User: How does a nanobody grip a proline-rich loop, where backbone hydrogen-bond donors are scarce and hydrophobic side chains sit among charged ones? My target is UPF0235 protein CKO25_01045 from Chromatiaceae.

Target sequence: MTWSRWRGDALELALHLTARATKDAFIGPAGDAYRVAIKAPPREGQANLSLRRFIAKAFGVPPSRVSLIAGARSRHKRVRIDAPRQFPIPIEPPPRGGSSGDFADTRSH

Starting nanobody: EVQVVESGGGLVQPGGSLRLSCAASGFTFTFSGALMGWYRQAPGNQHERVAIISTVGVTEYPDSVKGRFTISRDNAKNTGYLQMNSLKSEDTAVYYCATWFVTRSDEFREYWGQGTQVTVSS

Folding the sequences together gives this model.
């Protein structure tokens, strides 16, 4: 998927933010980004804070595990989520690592 | 031990339909915290993602099956489904169900079934 990638235990998302929405929501993929609606006004600090809180809740982590790594002044955002615990959108498993035998193994039985 | 078991494969003519099921067993948790996906592999090919459904029902499909295949899940029954319509010969493959989630101890777990054969032939 072009809008998500794993960096170790961290998940990176490319997002396209729409502010002033009626609710916080994941909308759907569009090209190389996933569209997300945020209720906050489009003011840089408010939208970024609301985005971080929404992402943290959706992925089951505290806000301190969510960082805005690009796009602070743009609607095209990149976020990092350290050790996400829930997956509200279709995220593939991380690529192979030390426990990848379980990840790629077809359990027979 | 956690297991996932596919069923519903078989031989079908082009244009036909099949419904695959993926039953999870051997554990006491629900799919409510897990993603589920269907993957397929034809001889000589790497496996291909066919469908993924998130914990809250958001789906994703590759263009090759979009509009023809529908993934769904019933969390109460620990079961997922793949409805396959308008089947084509290129859909012939072994279909695998997979589920993945993060445990309470922050460990990533991934479980795959043995696969079910789908053959589309006249």
């Amino acid at each position: 998927m072009t809008w998500s990638r794993w960096r170790g235990d961290a998940l990176e998302l490319a997002l396209h933010l729409t502010a002033r929405a009626t609710k916080d929501a994941f909308i759907g993929p569009a090209g190389d980004a996933y569209r997300v609606a945020i209720k906050a006004p489009p003011r840089e600090g408010q939208a970024n804070l609301s985005l971080r809180r929404f992402i943290a809740k959706a992925f089951g982590v505290p806000p301190s595990r969510v960082s805005l790594i690009a796009g602070a002044r743009s609607r095209h955002k990149r976020v990092r989520i350290d050790a996400p615990r829930q997956f509200p959108i279709p995220i593939e498993p991380p690529p192979r690592g030390g426990s990848s035998g379980d990840f790629a193994d077809t359990r027979s039985h | 031990e956690v297991q996932v078991v596919e069923s519903g494969g078989g031989l079908v003519q082009p244009g036909g339909s099949l419904r695959l099921s993926c039953a999870a067993s051997g554990f006491t948790f629900t799919f409510s915290g897990a993603l589920m996906g269907w993957y397929r592999q034809a001889p000589g090919n790497q496996h291909e993602r066919v469908a993924i459904i998130s914990t809250v029902g958001v789906t994703e499909y590759p263009d090759s099956v979009k509009g023809r295949f529908t993934i769904s899940r019933d969390n109460a029954k620990n079961t997922g489904y793949l409805q396959m319509n308008s089947l084509k010969s290129e859909d012939t493959a072994v279909y695998y169900c997979a589920t993945w989630f993060v445990t309470r101890s922050d460990e990533f777990r991934e479980y795959w079934g043995q696969g079910t054969q789908v053959t589309v032939s006249s």

Reply: The structures and outcomes here are a model's predictions, plausible but never measured. Numbering runs sequentially along each chain, not by an antibody scheme, and residues belong to the binder unless assigned to the target. All three CDRs and part of the framework meet the target's loop from R85 to P94. Each mutant is compared with the reference, the best design so far.

User: What does L35Y+D106T+E110M do?

Reply: L35 in CDR1 rests against target F87, P90 and I91. In CDR3, D106 forms a salt bridge with target R85, and E110 touches target P93. Predicted affinity is far lower, with no reliable binding pose. Crowding by tyrosine or loss of the charge pair could contribute.

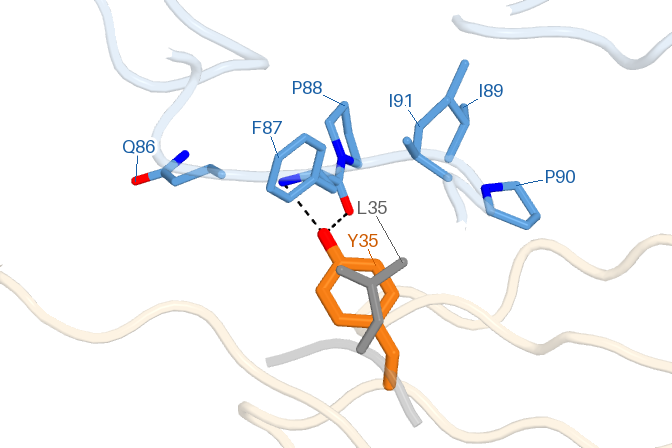
L35Y near target F87, P90 and I91, with the old side chain gray, the new one orange and target residues blue. In every panel, a dashed line is a polar contact in that particular model; only those that persist from model to model count as bonds in the text.

User: And S54A+T103I+D106S?

Reply: S54 in CDR2 hydrogen-bonds to the backbone of target P88 and touches target I89. T103 in CDR3 has no steady partner, while D106 pairs with target R85. Predicted binding is greatly reduced, and the model cannot place the nanobody. Two polar interactions are removed together, so neither can be singled out.

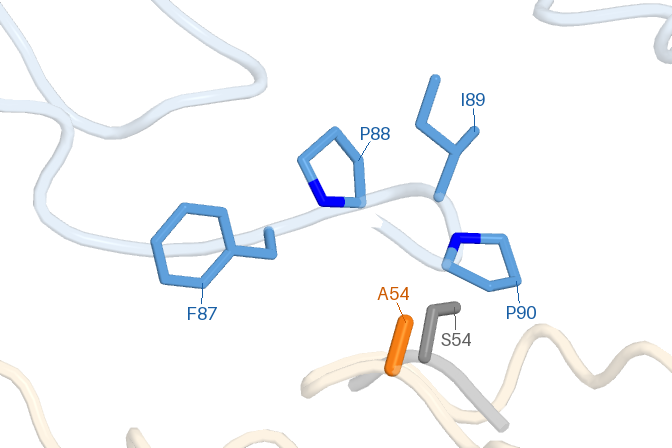
S54A beside target P88 and I89.

User: What about S54E alone?

Reply: This replaces the hydroxyl bonded to the backbone of target P88. Predicted affinity decreases sharply, leaving no dependable pose. Glutamate is probably too long here, and its carboxylate cannot donate a hydrogen bond to a carbonyl.

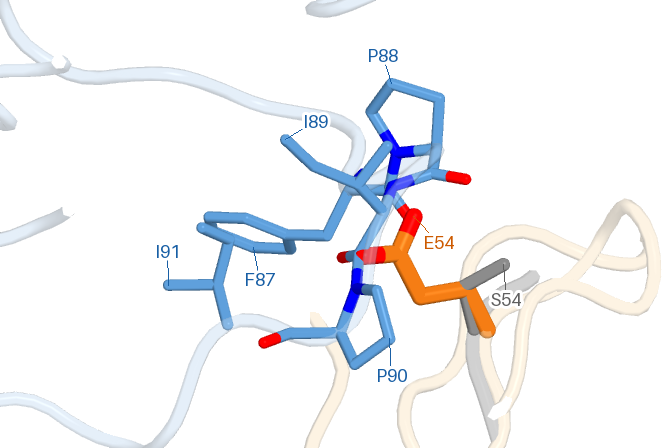
S54E laid onto the reference pose, near target P88 and I89.

User: How does I52Y+E60F+E110I fare?

Reply: In CDR2, I52 lies against target P90 and E92, and E60 against target M1 and P90; E110 meets target P93. The mutant is predicted to diminish binding severely. Its placement is uncertain, but two new aromatic rings may overfill the space around target P90.

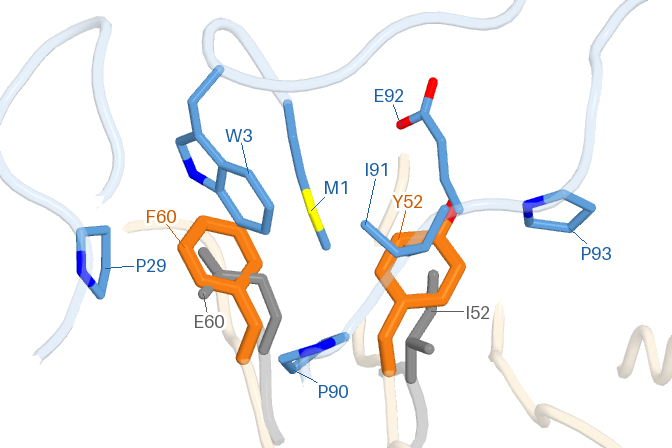
I52Y+E60F around target M1, P90 and E92.

User: What happens with L35D?

Reply: The leucine faces target F87, P90 and I91. With aspartate, predicted affinity is much lower and no convincing complex forms. Burying a charge against that hydrophobic patch likely costs hydration without supplying a partner.

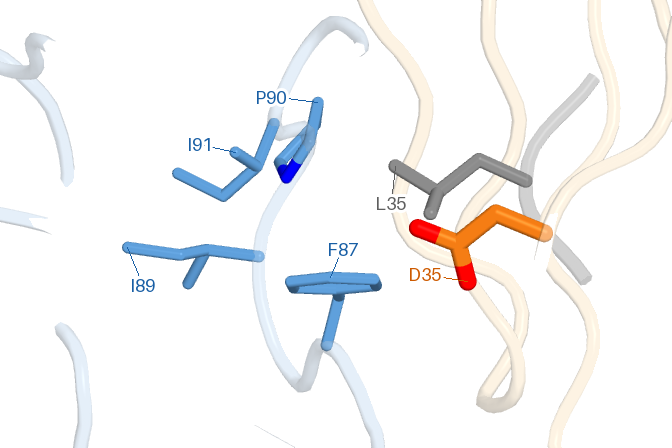
L35D facing target F87, P90 and I91.

User: And L35I+R104T+F108D?

Reply: Besides that leucine, this changes two CDR3 residues: R104, which grazes target R85, and F108, which covers target F87, P93 and P94. Predicted binding is strongly reduced, with no settled pose. Trading an aromatic ring for a charge is a plausible cause, though isoleucine's branching may also fit poorly.

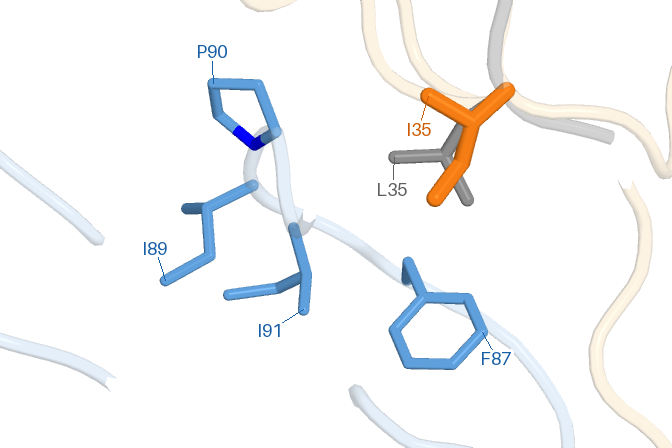
L35I beside target F87, P90 and I91.

User: What about L35Y+S54I+W100R?

Reply: L35 and S54 contact the target from F87 to I91. W100 in CDR3 hydrogen-bonds to the backbone of target I91 and lies against target E92 and P93. Predicted affinity decreases steeply, and the binding geometry is unresolved. Three central contacts change at once, so any could be responsible.

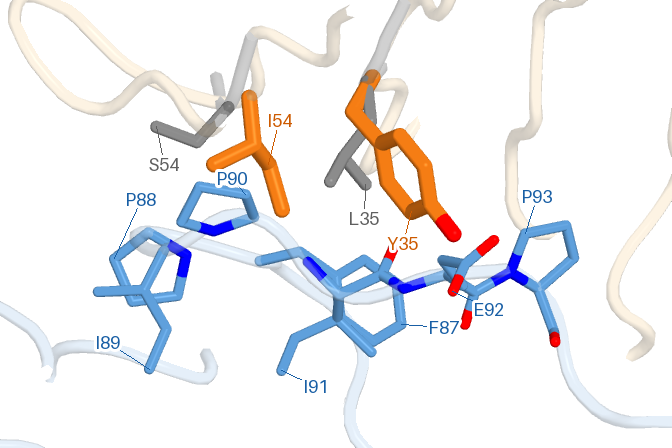
S54I+L35Y laid onto the reference pose, along target F87 to P93.

User: What does L35A do?

Reply: It shortens the side chain touching target F87, P90 and I91. Predicted affinity is higher, and this mutant becomes the reference. A35 touches only target F87. T55 gains packing against target Q86 and F87, and W100 also reaches that phenylalanine, while V102 leaves it. A small, uncharged residue may let the loop settle closer to the neighboring side chains.

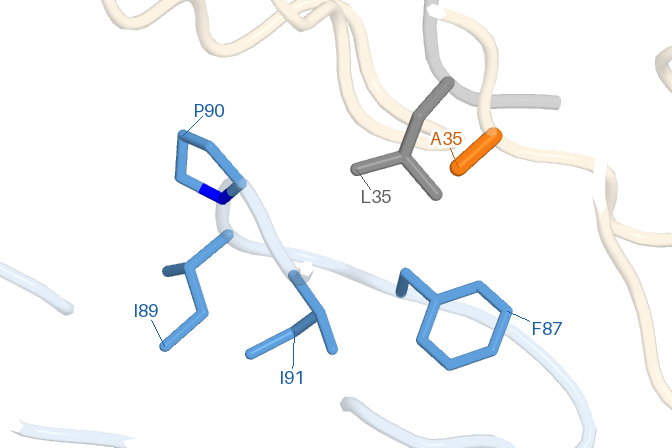
L35A near target F87, P90 and I91.

User: And T55S?

Reply: T55 in CDR2 sits against target Q86 and F87, bonding to the latter's backbone through its own backbone and hydroxyl. Predicted binding is essentially unchanged, so T55 stays. Serine loses the packing but keeps the hydrogen bonds, suggesting that they matter more than the methyl group. Framework H47 also gains a bond to the backbone of target G101.

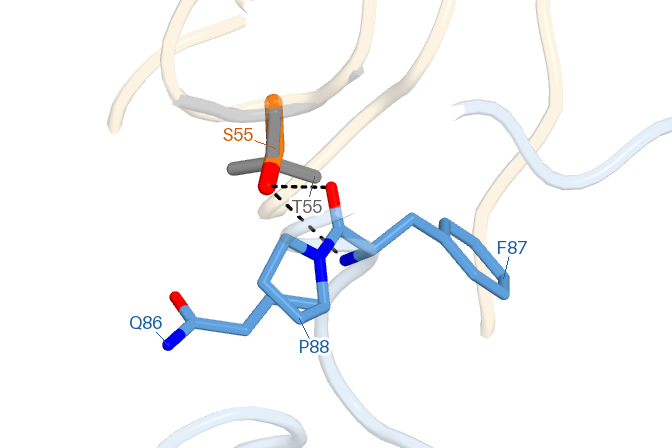
T55S beside target Q86 and F87.

User: How about V102T?

Reply: In the reference, V102 in CDR3 contacts target A83 and P84. The mutation is predicted to boost binding and is carried forward. Threonine hydrogen-bonds to the backbone of target P84 and leans on target R85, plausibly satisfying a carbonyl with little change in shape.

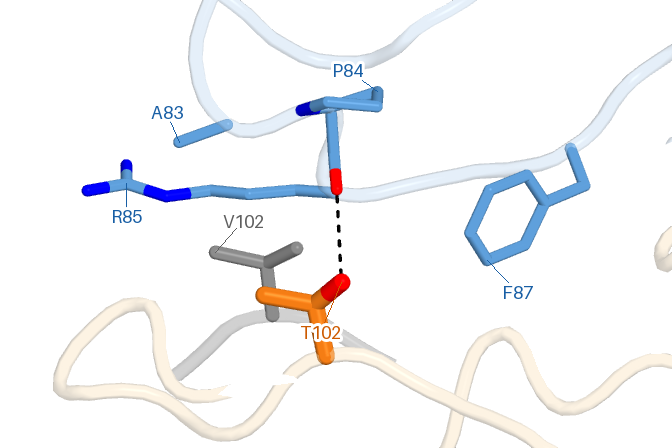
V102T near target A83, P84 and R85.

User: What happens with V56M?

Reply: V56 in CDR2 touches target P88. Predicted affinity is about the same, and the reference keeps valine. Methionine meets the same proline, so its length seems to add little; elsewhere, a salt bridge between E110 and target R96 is lost.

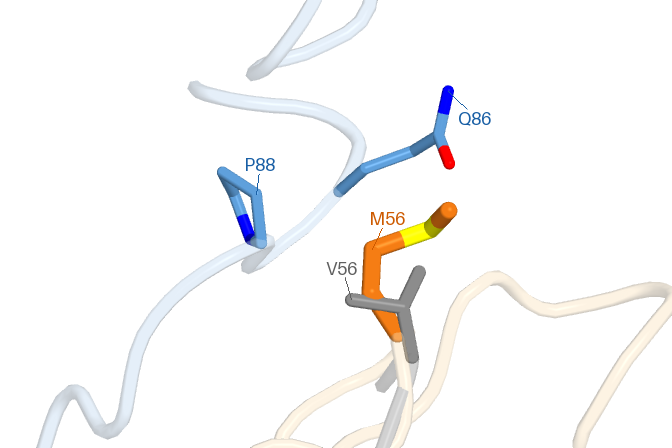
V56M beside target Q86 and P88.

User: And S54M+T102W+Y111K?

Reply: S54 and T102 bond to the target backbone at P88 and P84, respectively; Y111 in CDR3 has no lasting contact. Predicted affinity is far lower, without a trustworthy pose. Replacing two small hydroxyl-bearing residues with bulky ones probably sacrifices both fit and hydrogen bonding.

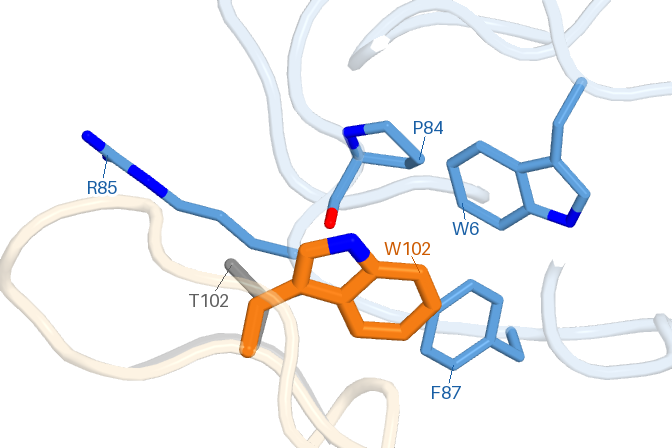
T102W laid onto the reference pose, near target W6, P84 and R85.

User: What about T59A+T102N+E110V?

Reply: T59 in CDR2 brushes target P90, T102 contacts target P84 and R85, and E110 pairs with target R96. Predicted binding is reduced. A59 still brushes the proline, and N102 keeps the backbone bond but loses the packing against target R85. V110 only skims target P93. The lost salt bridge and packing may outweigh new contacts from R104 to target R85 and W112 to target A104.

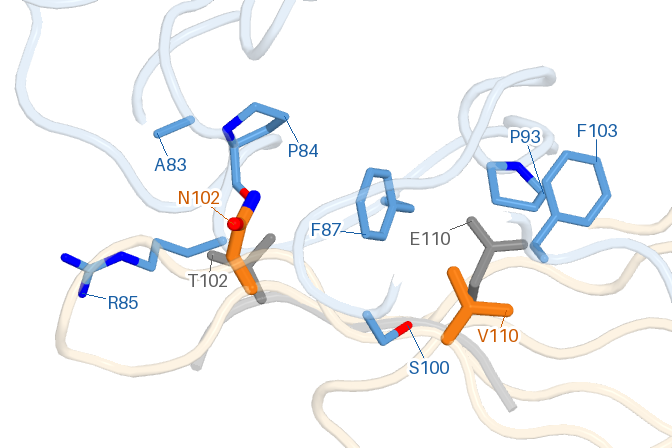
E110V+T102N with target P84, R85 and P93.

User: What happens with I52E+R104Y+Y111R?

Reply: I52 rests against target P90 and E92, R104 grazes target R85, and Y111 has no regular partner. Predicted binding is greatly reduced, and the nanobody's position is uncertain. Glutamate at 52 would put a negative charge beside target E92 in place of hydrophobic packing, a likely cost, though the other mutations may contribute.

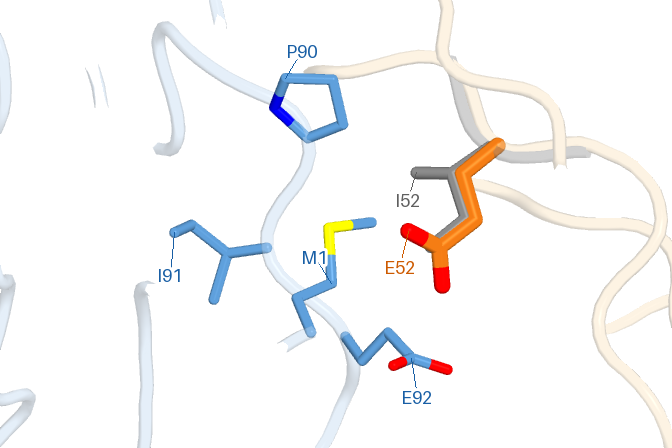
I52E laid onto the reference pose, near target P90 and E92.

User: How does E60D+T103N+E107R fare?

Reply: E60 touches target M1 and P90, while T103 and E107 in CDR3 lack steady partners. Predicted affinity increases, and all three mutations join the reference. D60 keeps the same neighbors, the backbone of N103 bonds to target R85, and R107 forms a salt bridge with target D9. Charge complementarity is an attractive explanation, although this mutant does not isolate it.

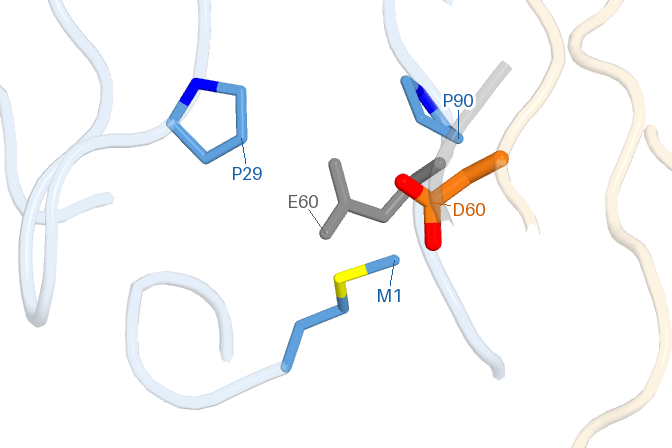
E60D near target M1, P29 and P90.

User: What does F101R do?

Reply: F101 in CDR3 makes only glancing contact with target F87. Predicted binding is about the same, so phenylalanine stays. Arginine is equally peripheral, which probably explains why such different chemistry is tolerated.

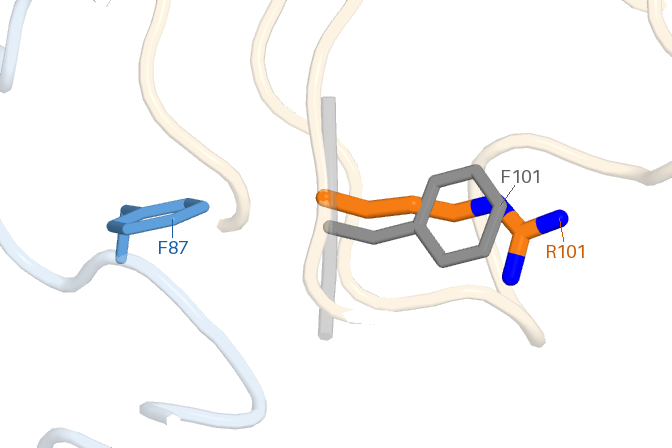
F101R near target F87.

User: And T102V?

Reply: T102 now touches target A83 and bonds to the backbone of target P84. Restoring valine leaves predicted affinity roughly unchanged, and threonine is retained. Valine loses the bond but fits against target W6, A83 and P84. Threonine's earlier advantage apparently depends on its surroundings, with packing now able to compensate.

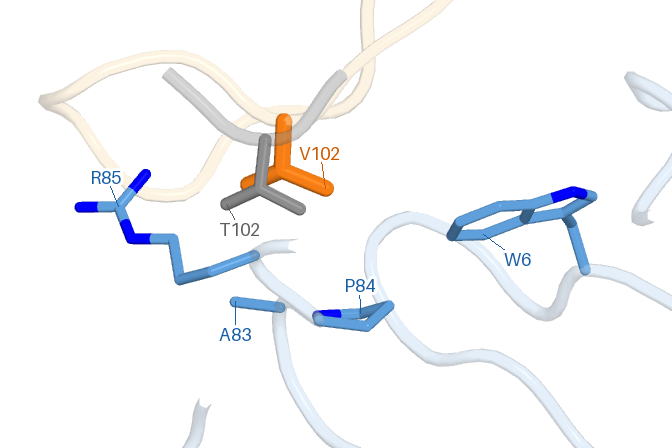
T102V among target W6, A83 and P84.

User: What about T55M+F101Y+D106Q?

Reply: T55 bonds to the backbone of target F87, which F101 grazes, and D106 now pairs with target R65 and R85. Predicted affinity is much lower. M55 keeps its packing but loses the hydrogen bonds, Y101 has no steady contact, and Q106 merely rests against target R85. A35 and W100 lose some packing, while T102 and F108 gain some. The missing hydrogen bonds and salt bridges are likely costs, though their shares are unknown.

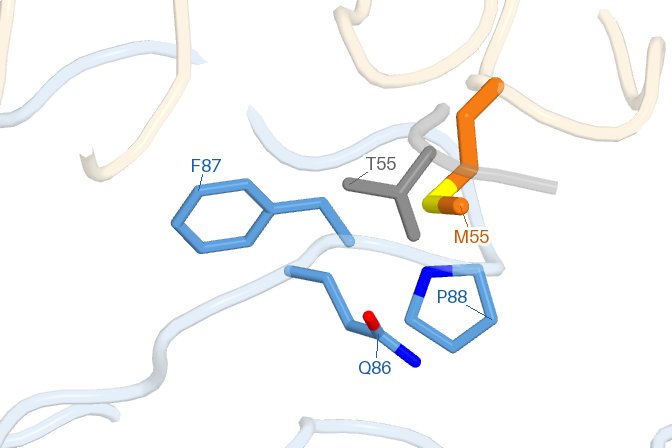
T55M beside target Q86, F87 and P88.

User: And V58I+T102I+R107E?

Reply: V58 in CDR2 touches target P90, T102 meets target A83 and P84, and R107 pairs with target D9. Predicted affinity decreases. I58 keeps its contact and I102 reaches target W6 and D9, but the bond to target P84 and the salt bridge disappear, along with framework contacts from Y39 to target F103 and Q41 to target G101. Repulsion between E107 and target D9 may contribute.

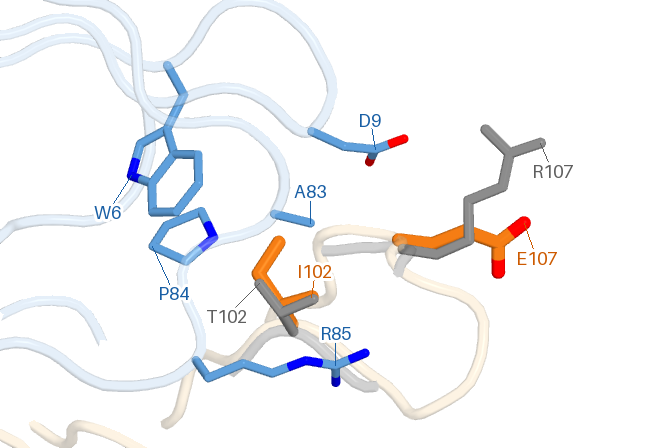
T102I+R107E near target W6, D9, A83 and P84.

User: Which design comes out best?

Reply: It carries L35A+E60D+V102T+T103N+E107R, with a confidently modelled interface and far higher predicted affinity than the start.

Final sequence: EVQVVESGGGLVQPGGSLRLSCAASGFTFTFSGAAMGWYRQAPGNQHERVAIISTVGVTDYPDSVKGRFTISRDNAKNTGYLQMNSLKSEDTAVYYCATWFTNRSDRFREYWGQGTQVTVSS

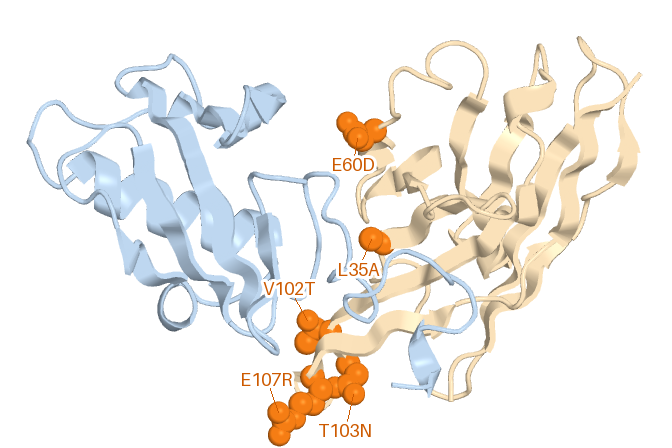
The final complex, with the target pale blue, the binder pale orange and side chains that differ from the start as orange spheres.

User: What does this target want from a binder?

Reply: The predictions favor hydrogen bonds to the loop's backbone, made by small hydroxyl-bearing residues at 54 and 55 and by W100, with a small nonpolar residue at 35 facing target F87. I52, V56, V58 and F108 cover the target's prolines, while position 102 accepts threonine or valine. Around this core, modelled charge pairs join R49 to target E92, D106 to target R65 and R85, R107 to target D9, and E110 to target R96. Framework residues including Y39 and W112 surround target F103.

The predictions most clearly disfavor acidic residues at 35 and 54. Combined mutants also argue, less decisively, against bulk at 35, 52 and 54, charge at 52, 100 and 108, and giving up backbone hydrogen bonds or salt bridges.